Designing a Minibinder for a Cds6 C-terminal Domain-Containing Protein

A surface crowded with charged and polar groups poses a chemical problem: water already serves those groups well, and a binder has to make up for the water it displaces. The site considered here, on a Cds6 C-terminal domain-containing protein from Gammaproteobacteria, combined a highly polar helical face with the edge of a β-sheet. The binder was a 72-residue minibinder. All structures and outcomes below reflect how a structure prediction model saw the interface, and none came from the laboratory.

Target sequence: MLRYCALILFLFMSGPLYASDACSGSTEEKLQCHSGEVKDFLRRWVRAWGDGDIDTYLSLYTTARSPREDLTSEEWIQHRRARIGPGKEIELNLKLESMGLEDSGIFDVIFMQQYRSAAFQDEVRKRLFLLRDGQELRIWKEEILP

Starting binder sequence: MEYDVAIEYDPETGEVYLVVRDGDEVILRMKLTKSEDPSKKNVSYYYNEDGNLVAVVERKGNTVYLTEFIAQ

In silico complex, binder last:
């Protein structure tokens, strides 16, 4: 049974109109209400990267600015296109350390990222800031933490 | 074998659950009990049915943070 078998029942009880608008209340309640969506977003981000699906990977970011302050948008895009693609066998794992929600509505997610390929492995702590763009979450800022 | 463990909010009931998945399949869904420390009004603790701490929610300024204590 897929996790979305409850989606059929969920549409009966809380269809798209109610689901997207149902996250109200305090910032804490909104964070808890959206926490699954944020985790699903991180799963999609990891999957796109691991599958070498560069177009999906880039679609998870905002288009209006570079997610890295030290790079222009074009420099960042070229860097990612050079490193993400089919035939690159990598293993990615995230250990979520914290999930924050600002009163402004920006998500502040910190995790440990474990990267492994045939020739290389590392572990970095990363911070992603997510904003709502229409019905989608998108990364507007990405930081590597000490 | 690695399970996906998450804290999920049920908007219909307002309750918070520990959810364990094996791939796409939910294999455990357990209601959590919220506890607040009177000396730390900005902090809430969430415990599973066995009394183990599984999450902490803390407000720091304009941001609320959720930290999960995932074993496995």
């Amino acid at each position: 049974m897929l996790r979305y078998c409850a989606l059929i029942l969920f549409l009966f009880m809380s269809g798209p109109l109610y689901a997207s608008d149902a996250c109200s209340g305090s910032t804490e309640e909104k964070l808890q209400c959206h926490s699954g969506e944020v985790k699903d977003f991180l799963r999609r981000w990891v999957r796109a990267w691991g599958d070498g699906d560069i177009d999906t990977y880039l679609s998870l970011y905002t288009t209006a600015r570079s997610p890295r302050e030290d790079l222009t948008s074009e420099e960042w895009i070229q860097h990612r296109r050079a490193r993400i693609g089919p035939g690159k066998e990598i293993e990615l794992n995230l250990k979520l350390e914290s999930m924050g929600l600002e009163d402004s509505g920006i998500f502040d997610v910190i995790f440990m990222q474990q990267y492994r390929s045939a020739a290389f492995q590392d572990e970095v702590r990363k911070r992603l800031f997510l904003l709502r763009d229409g019905q989608e979450l998108r990364i507007w800022k990405e930081e590597i933490l000490p | 074998m690695e399970y996906d463990v998450a804290i999920e909010y049920d908007p219909e009931t307002g309750e918070v659950y520990l959810v364990v998945r094996d791939g796409d399949e939910v294999i455990l869904r357990m209601k959590l009990t919220k506890s607040e420390d009177p000396s730390k009004k900005n902090v809430s603790y969430y415990y599973n049915e066995d009394g183990n701490l599984v999450a902490v929610v803390e407000r720091k300024g304009n941001t609320v943070y959720l930290t999960e204590f995932i074993a496995q």

At the start, the binder's strand 1 lay along the target helix running through Gln32 to Arg43, while its strand 7 paired with the target's backbone at Met99 and Leu101. Each round made substitutions in the parent sequence, meaning the best design so far, and was judged against it.

Round 1. Tyr9 to Phe removed the hydroxyl from a ring in strand 1 that rested against the target's Gln32 and Cys33. The substitution was predicted to be harmless but no improvement, and the parent sequence stayed. Phe9 lay against the target's Glu29 and Gln32, suggesting that the ring was sufficient in this setting.

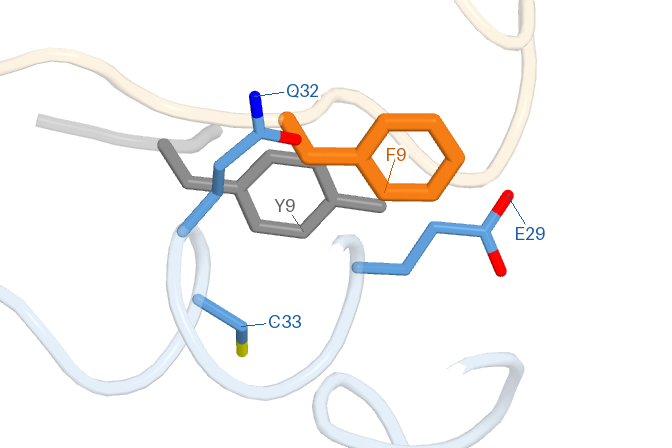
Tyr9 to Phe, with the old side chain in gray, the new one in orange, and the target's Glu29, Gln32 and Cys33 in blue. Here and below, any dashes link polar atoms that lie close in one sampled model; the discussion ignores those that don't recur across predictions.

Round 2. Glu12 to Pro altered a loop residue that had no lasting contact with the target. By the model, the variant was about as likely to bind, so it was not kept. Pro12 also stayed clear of the target, and the loop apparently accepted its rigid ring.

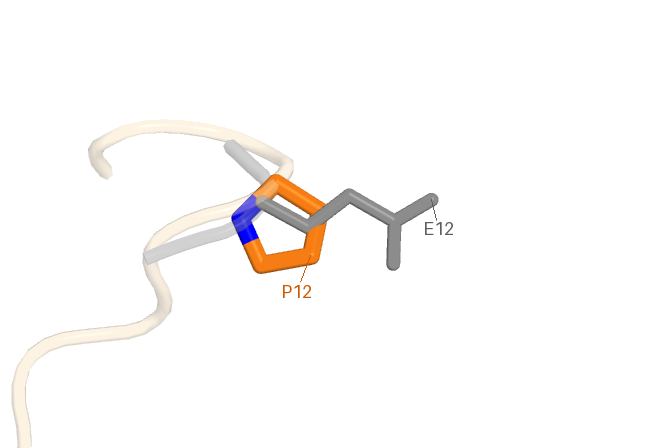
Glu12 to Pro, with the old binder laid onto the new pose and no target residue near enough to draw.

Round 3. Glu12 to Tyr was combined with Lys34 to Arg. The loop glutamate was free of the target, whereas Lys34, in strand 4, formed a salt bridge with the target's Glu28. The pair was computed to be neutral and was dropped. Tyr12 found no partner and Arg34 kept the bridge, so either positive side chain seemed to serve.

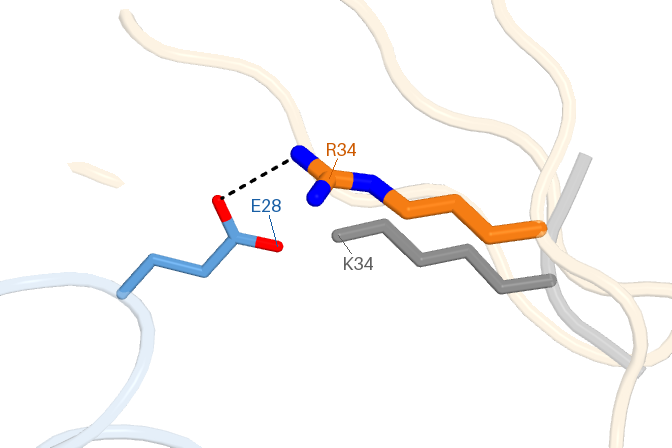
Lys34 to Arg beside the target's Glu28.

Round 4. Ser44 to Val replaced a small polar residue in strand 5 that only grazed the target's Glu28. Predicted binding hardly moved, and serine remained. Valine was just as peripheral, probably burying too little surface to matter.

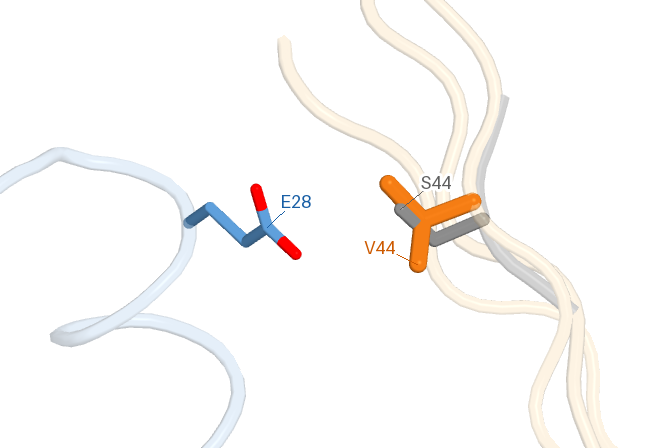
Ser44 to Val near the target's Glu28.

Round 5. Lys34 to Arg returned, now with Thr67 to Asn. The lysine bridged to the target's Glu28, and the threonine, in strand 7, brushed the target's Glu97 and Ser98. The model found the pair neither helpful nor harmful, leaving the parent sequence in place. Both new residues reproduced the old contacts, which plausibly explained the tie.

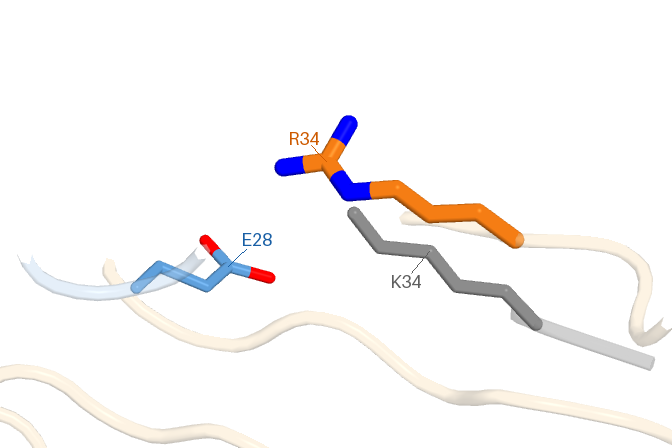
Lys34 to Arg and the target's Glu28.

Round 6. Glu25 to His was made together with Leu66 to His. Glu25, in strand 3, had no regular partner on the target. Leu66, in strand 7, pressed against the target's Leu31 and shared a backbone hydrogen bond with its Met99. The variant was far less likely to bind, by the model, and was discarded. It could not be placed reliably on the target. A polar ring in place of a hydrophobic contact was the natural suspect, although this round could not separate the two substitutions.

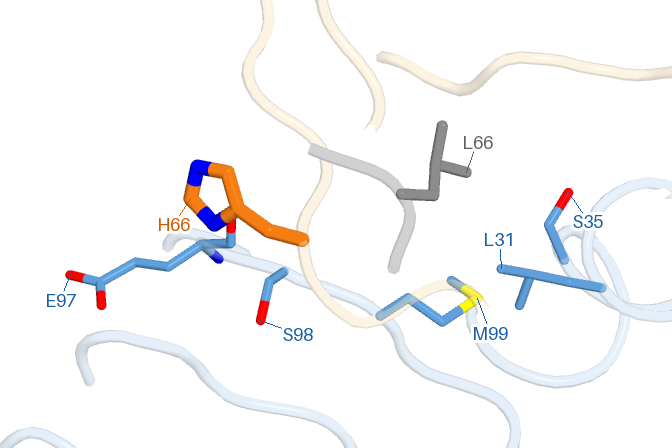
Leu66 to His, with the variant laid onto the earlier pose, among the target's Leu31, Ser35, Glu97, Ser98 and Met99.

Round 7. Glu68 to Phe put an aromatic ring in strand 7 where a carboxylate had formed a salt bridge with the target's Lys39. This was predicted to weaken binding, and glutamate stayed. The model gave no dependable arrangement for the complex. Phenylalanine could not balance the lysine's charge, a likely cause, though its bulk may also have contributed.

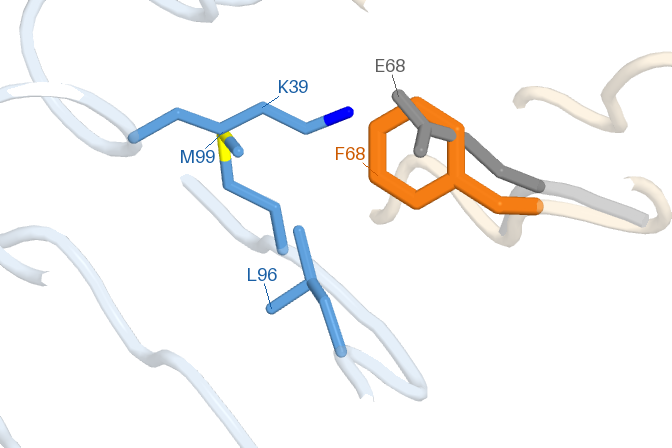
Glu68 to Phe with the target's Lys39, Leu96 and Met99.

Round 8. Tyr65 to Asn shortened a strand 7 side chain that lay over the target's Gly100. The computed effect was neutral, and the parent sequence was retained. Asn65 made a hydrogen bond to the target's Ser98, while the binder's Thr63 lost its packing against the target's Leu101. The tyrosine apparently contributed no more than a small polar contact could replace.

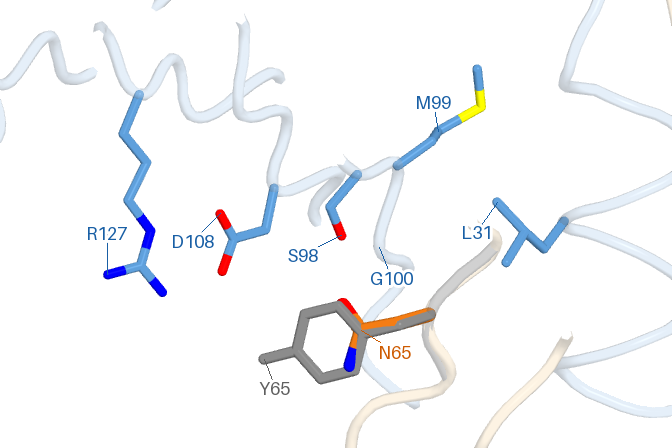
Tyr65 to Asn with the target's Leu31, Ser98, Met99, Gly100, Asp108 and Arg127.

Round 9. Asp24 to Leu accompanied Thr63 to Asn. Asp24 sat in a loop without a stable target contact, and Thr63, in strand 7, touched the target's Gly100, Leu101 and Glu102. The pair was predicted to destabilize the complex severely and was rejected. No trustworthy binding geometry emerged. Asparagine favors β-strands less than threonine does and may have loosened the pairing strand, but losing the loop aspartate could also have disturbed the binder's fold.

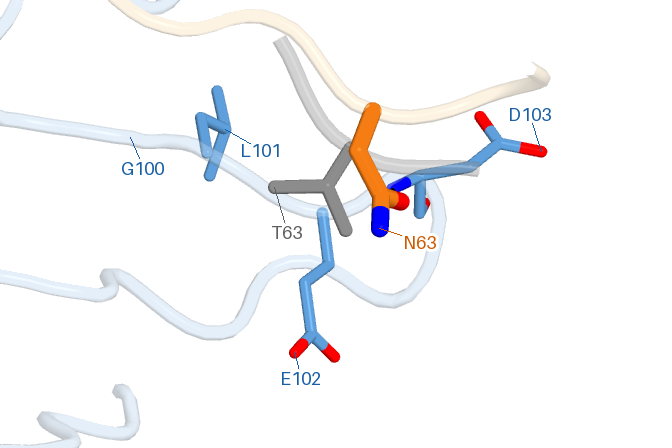
Thr63 to Asn beside the target's Gly100, Leu101, Glu102 and Asp103.

Round 10. Tyr9 to Phe was paired with Thr63 to Phe. The tyrosine had leaned on the target's Gln32 and Cys33, and the threonine on its Gly100 through Glu102. The model rated binding essentially unchanged, so neither was adopted. Phe9 added the target's Glu29 to its neighbors. Phe63 met the target's Leu101, Glu102 and Asp108, and the binder's Tyr65 also reached Asp108. Position 63 therefore did not require threonine, and seemed to have room for a large residue suited to strands.

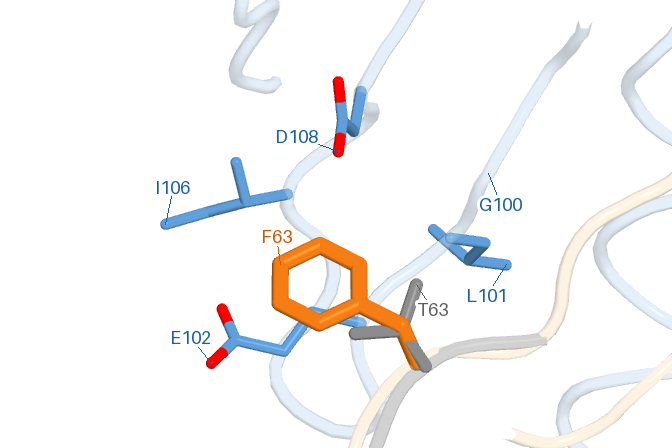
Thr63 to Phe with the target's Gly100, Leu101, Glu102, Ile106 and Asp108.

Round 11. Tyr65 to Trp enlarged the strand 7 ring that covered the target's Gly100. The substitution was predicted to strengthen binding and entered the parent sequence. The binder shifted, and Trp65 spread across the target's Ser98, Met99, Gly100, Asp108, Ile110 and Arg127, although the binder's Thr63 gave up its packing with the target's Leu101. Glycine, having no side chain, leaves an open space on a sheet. The broad indole probably filled that space and reached its rim in a way that neither tyrosine nor asparagine had.

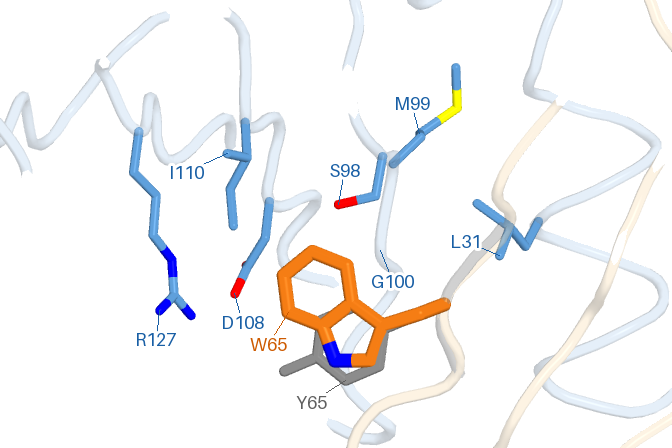
Tyr65 to Trp with the target's Leu31, Ser98, Met99, Gly100, Asp108, Ile110 and Arg127.

Round 12. Val57 to Ala trimmed a strand 6 residue that abutted the target's Glu28. It was predicted to be harmless, without benefit, and valine was kept. Ala57 still touched Glu28 as the binder repositioned. The binder's Ser44 gained a hydrogen bond to that glutamate, its Val16 and Tyr46 settled against the target's Gln32, and its Val64 left the target's Leu31. These gains and losses may have cancelled.

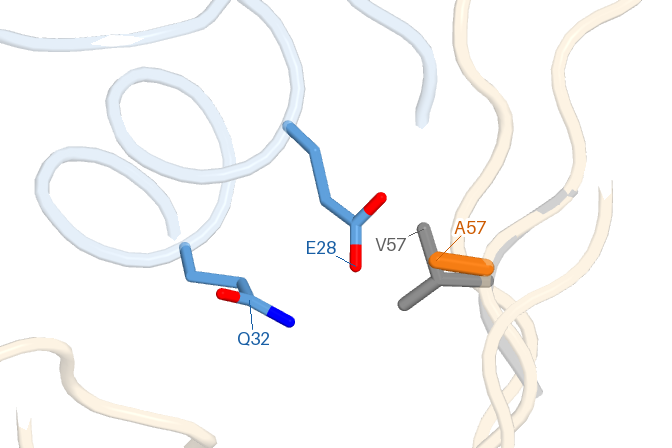
Val57 to Ala near the target's Glu28 and Gln32.

Round 13. Leu66 to His was now made alone, at the strand 7 position that contacted the target's Leu31 and paired with the backbone of its Met99. It was computed to be strongly unfavorable and was not carried forward. Again the model could not settle on a bound arrangement. This substitution was thus damaging enough by itself to account for round 6. Histidine can form the same backbone bond, so the likely problem was a flat, polar side chain where the target's Leu31 needed an aliphatic partner.

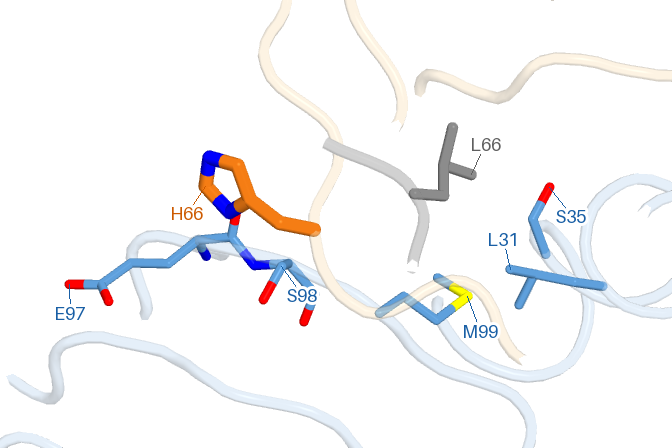
Leu66 to His, with the variant superposed on the earlier pose, beside the target's Leu31, Ser35, Glu97, Ser98 and Met99.

Round 14. Asp4 to Leu and Val5 to Ala changed adjacent residues in strand 1. Asp4 formed a salt bridge with the target's Arg43, and the backbone of Val5 accepted a hydrogen bond from the target's Lys39. Together they were predicted to stabilize the complex greatly, and both joined the parent sequence. In a shifted pose, Leu4 lay against the target's Gly36, Lys39 and Arg43, and Ala5 kept the backbone bond. The backbone of the binder's Glu2 gained a hydrogen bond to Arg43, and its Ile7 met the target's Gln32. Lysine and arginine have long hydrocarbon stems, and covering these may have been worth more than an exposed salt bridge. Neither substitution was tested alone, so the credit belonged to the pair.

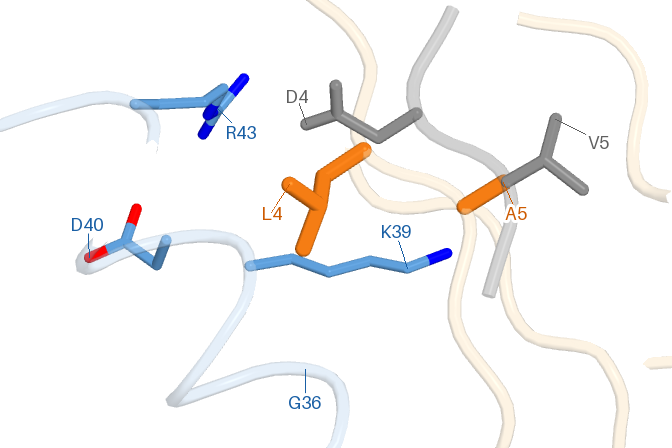
Asp4 to Leu and Val5 to Ala along the target's Gly36, Lys39, Asp40 and Arg43.

Round 15. Glu8 to Leu removed a charge in strand 1 that made only glancing contact with the target's Gln32. The variant was more likely to bind, by the model, and became the parent sequence. Leu8 took over contact with the target's Cys33 from the binder's Tyr9, which formed a backbone hydrogen bond with Gln32. The binder's Arg21 also gained a salt bridge to the target's Asp40. Leucine probably suited the nonpolar cysteine and let the strand seat more closely.

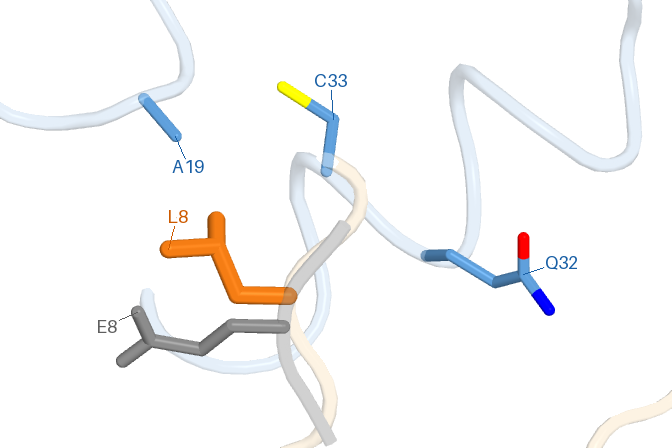
Glu8 to Leu with the target's Ala19, Gln32 and Cys33.

Round 16. Asn62 to Asp added a charge to a loop residue joined to the target's Asp103 by a backbone hydrogen bond. No real change in binding was predicted, and asparagine stayed. Asp62 preserved the bond, as was reasonable for an interaction made by the main chain.

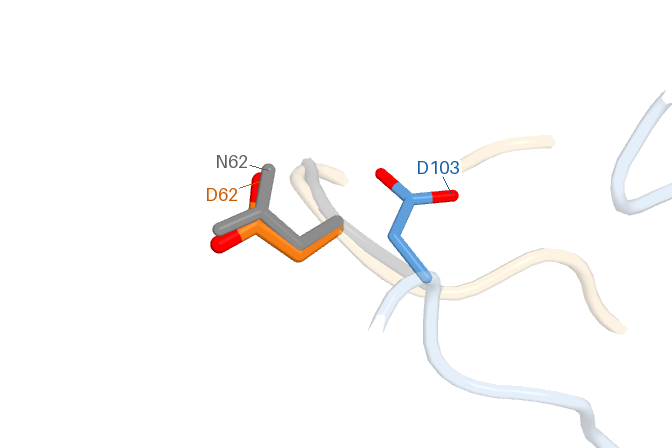
Asn62 to Asp beside the target's Asp103.

Round 17. Asp24 to Ala came with Tyr46 to Ile. The loop aspartate did not engage the target, while Tyr46, in strand 5, made hydrogen bonds to the target's Glu28 and Gln32. The combination was predicted to be very harmful and was set aside. Ala24 remained out of contact, Ile46 only skimmed Gln32, and the binder's Ile7 lost its hold on that glutamine. The missing tyrosine hydrogen bonds offered the most direct explanation. However, both variants lacking Asp24 had fared badly, so a structural role for it remained possible.

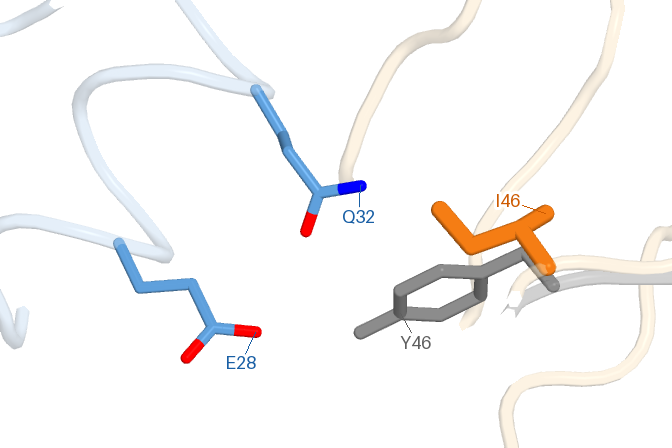
Tyr46 to Ile with the target's Glu28 and Gln32.

Round 18. Val16 to Ile added a methylene group to a strand 2 residue at the fringe of the target's Gln32. The model computed this to be unfavorable, and the parent sequence stood. Ile16 made the same faint contact, so the contacts did not explain the loss.

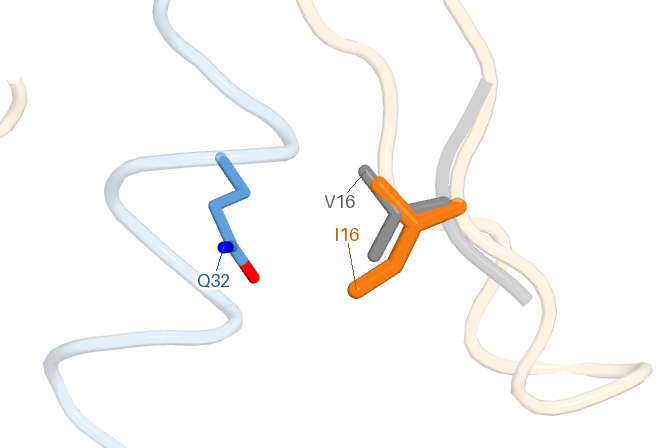
Val16 to Ile near the target's Gln32.

Round 19. Leu8 to Glu restored the original strand 1 residue, alongside Pro11 to Ala in the following loop. Leu8 had covered the target's Cys33, and Pro11 had lightly touched its Arg3 and Ala22. The pair was predicted to weaken binding and was not retained. Glu8 merely grazed the target's Gln32, and Ala11 had no consistent contact. The backbone bond from the binder's Tyr9 to Gln32 vanished, as did the bridge from its Arg21 to the target's Asp40. This mirrored round 15 and pointed to position 8, although an effect of the proline could not be excluded.

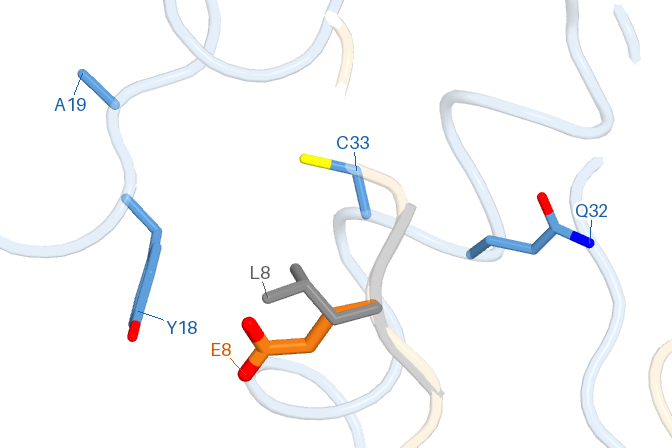
Leu8 to Glu with the target's Tyr18, Ala19, Gln32 and Cys33.

The best design overall came from round 15 and carried Asp4 to Leu, Val5 to Ala, Glu8 to Leu and Tyr65 to Trp. By the model, it was far more likely to bind than the starting design, and its interface was predicted with confidence.

Final binder sequence: MEYLAAILYDPETGEVYLVVRDGDEVILRMKLTKSEDPSKKNVSYYYNEDGNLVAVVERKGNTVWLTEFIAQ

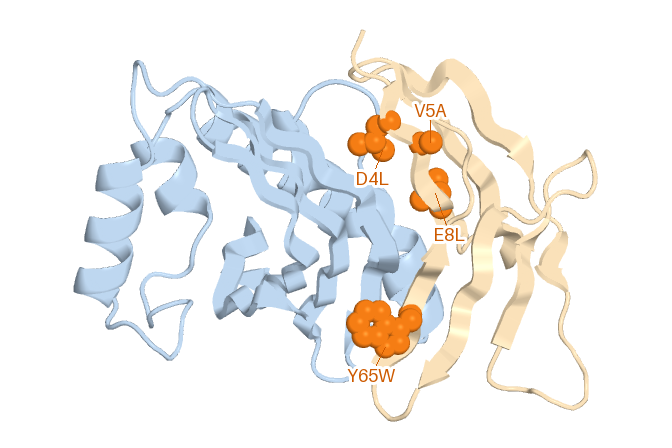
The whole final complex, with the target in pale blue, the binder in pale orange, and side chains that differ from the start as orange spheres.

For this target, the predictions favored a binder that engaged both the sheet edge and the helix. At the sheet, backbone bonds from binder positions 62, 64 and 66 held the target's Asp103, Leu101 and Met99. The preferred side chains were a broad aromatic at 65, over the target's Gly100, and leucine at 66, against its Leu31. Along the helix, the model favored leucine at 8, beside the target's Cys33, and leucine at 4 together with alanine at 5, near its Lys39 and Arg43.

The polar partners that appeared worth keeping were the binder's Glu68, opposite the target's Lys39, and, less certainly, its Tyr46, bonded to the target's Glu28 and Gln32. Binder positions 12, 34, 44, 57, 62 and 67 tolerated the substitutions tried. The predictions argued against histidine at 66, phenylalanine at 68, glutamate at 8 and isoleucine at 16. They also warned against asparagine at 63, isoleucine at 46 and replacing Asp24, though these were tested only in pairs.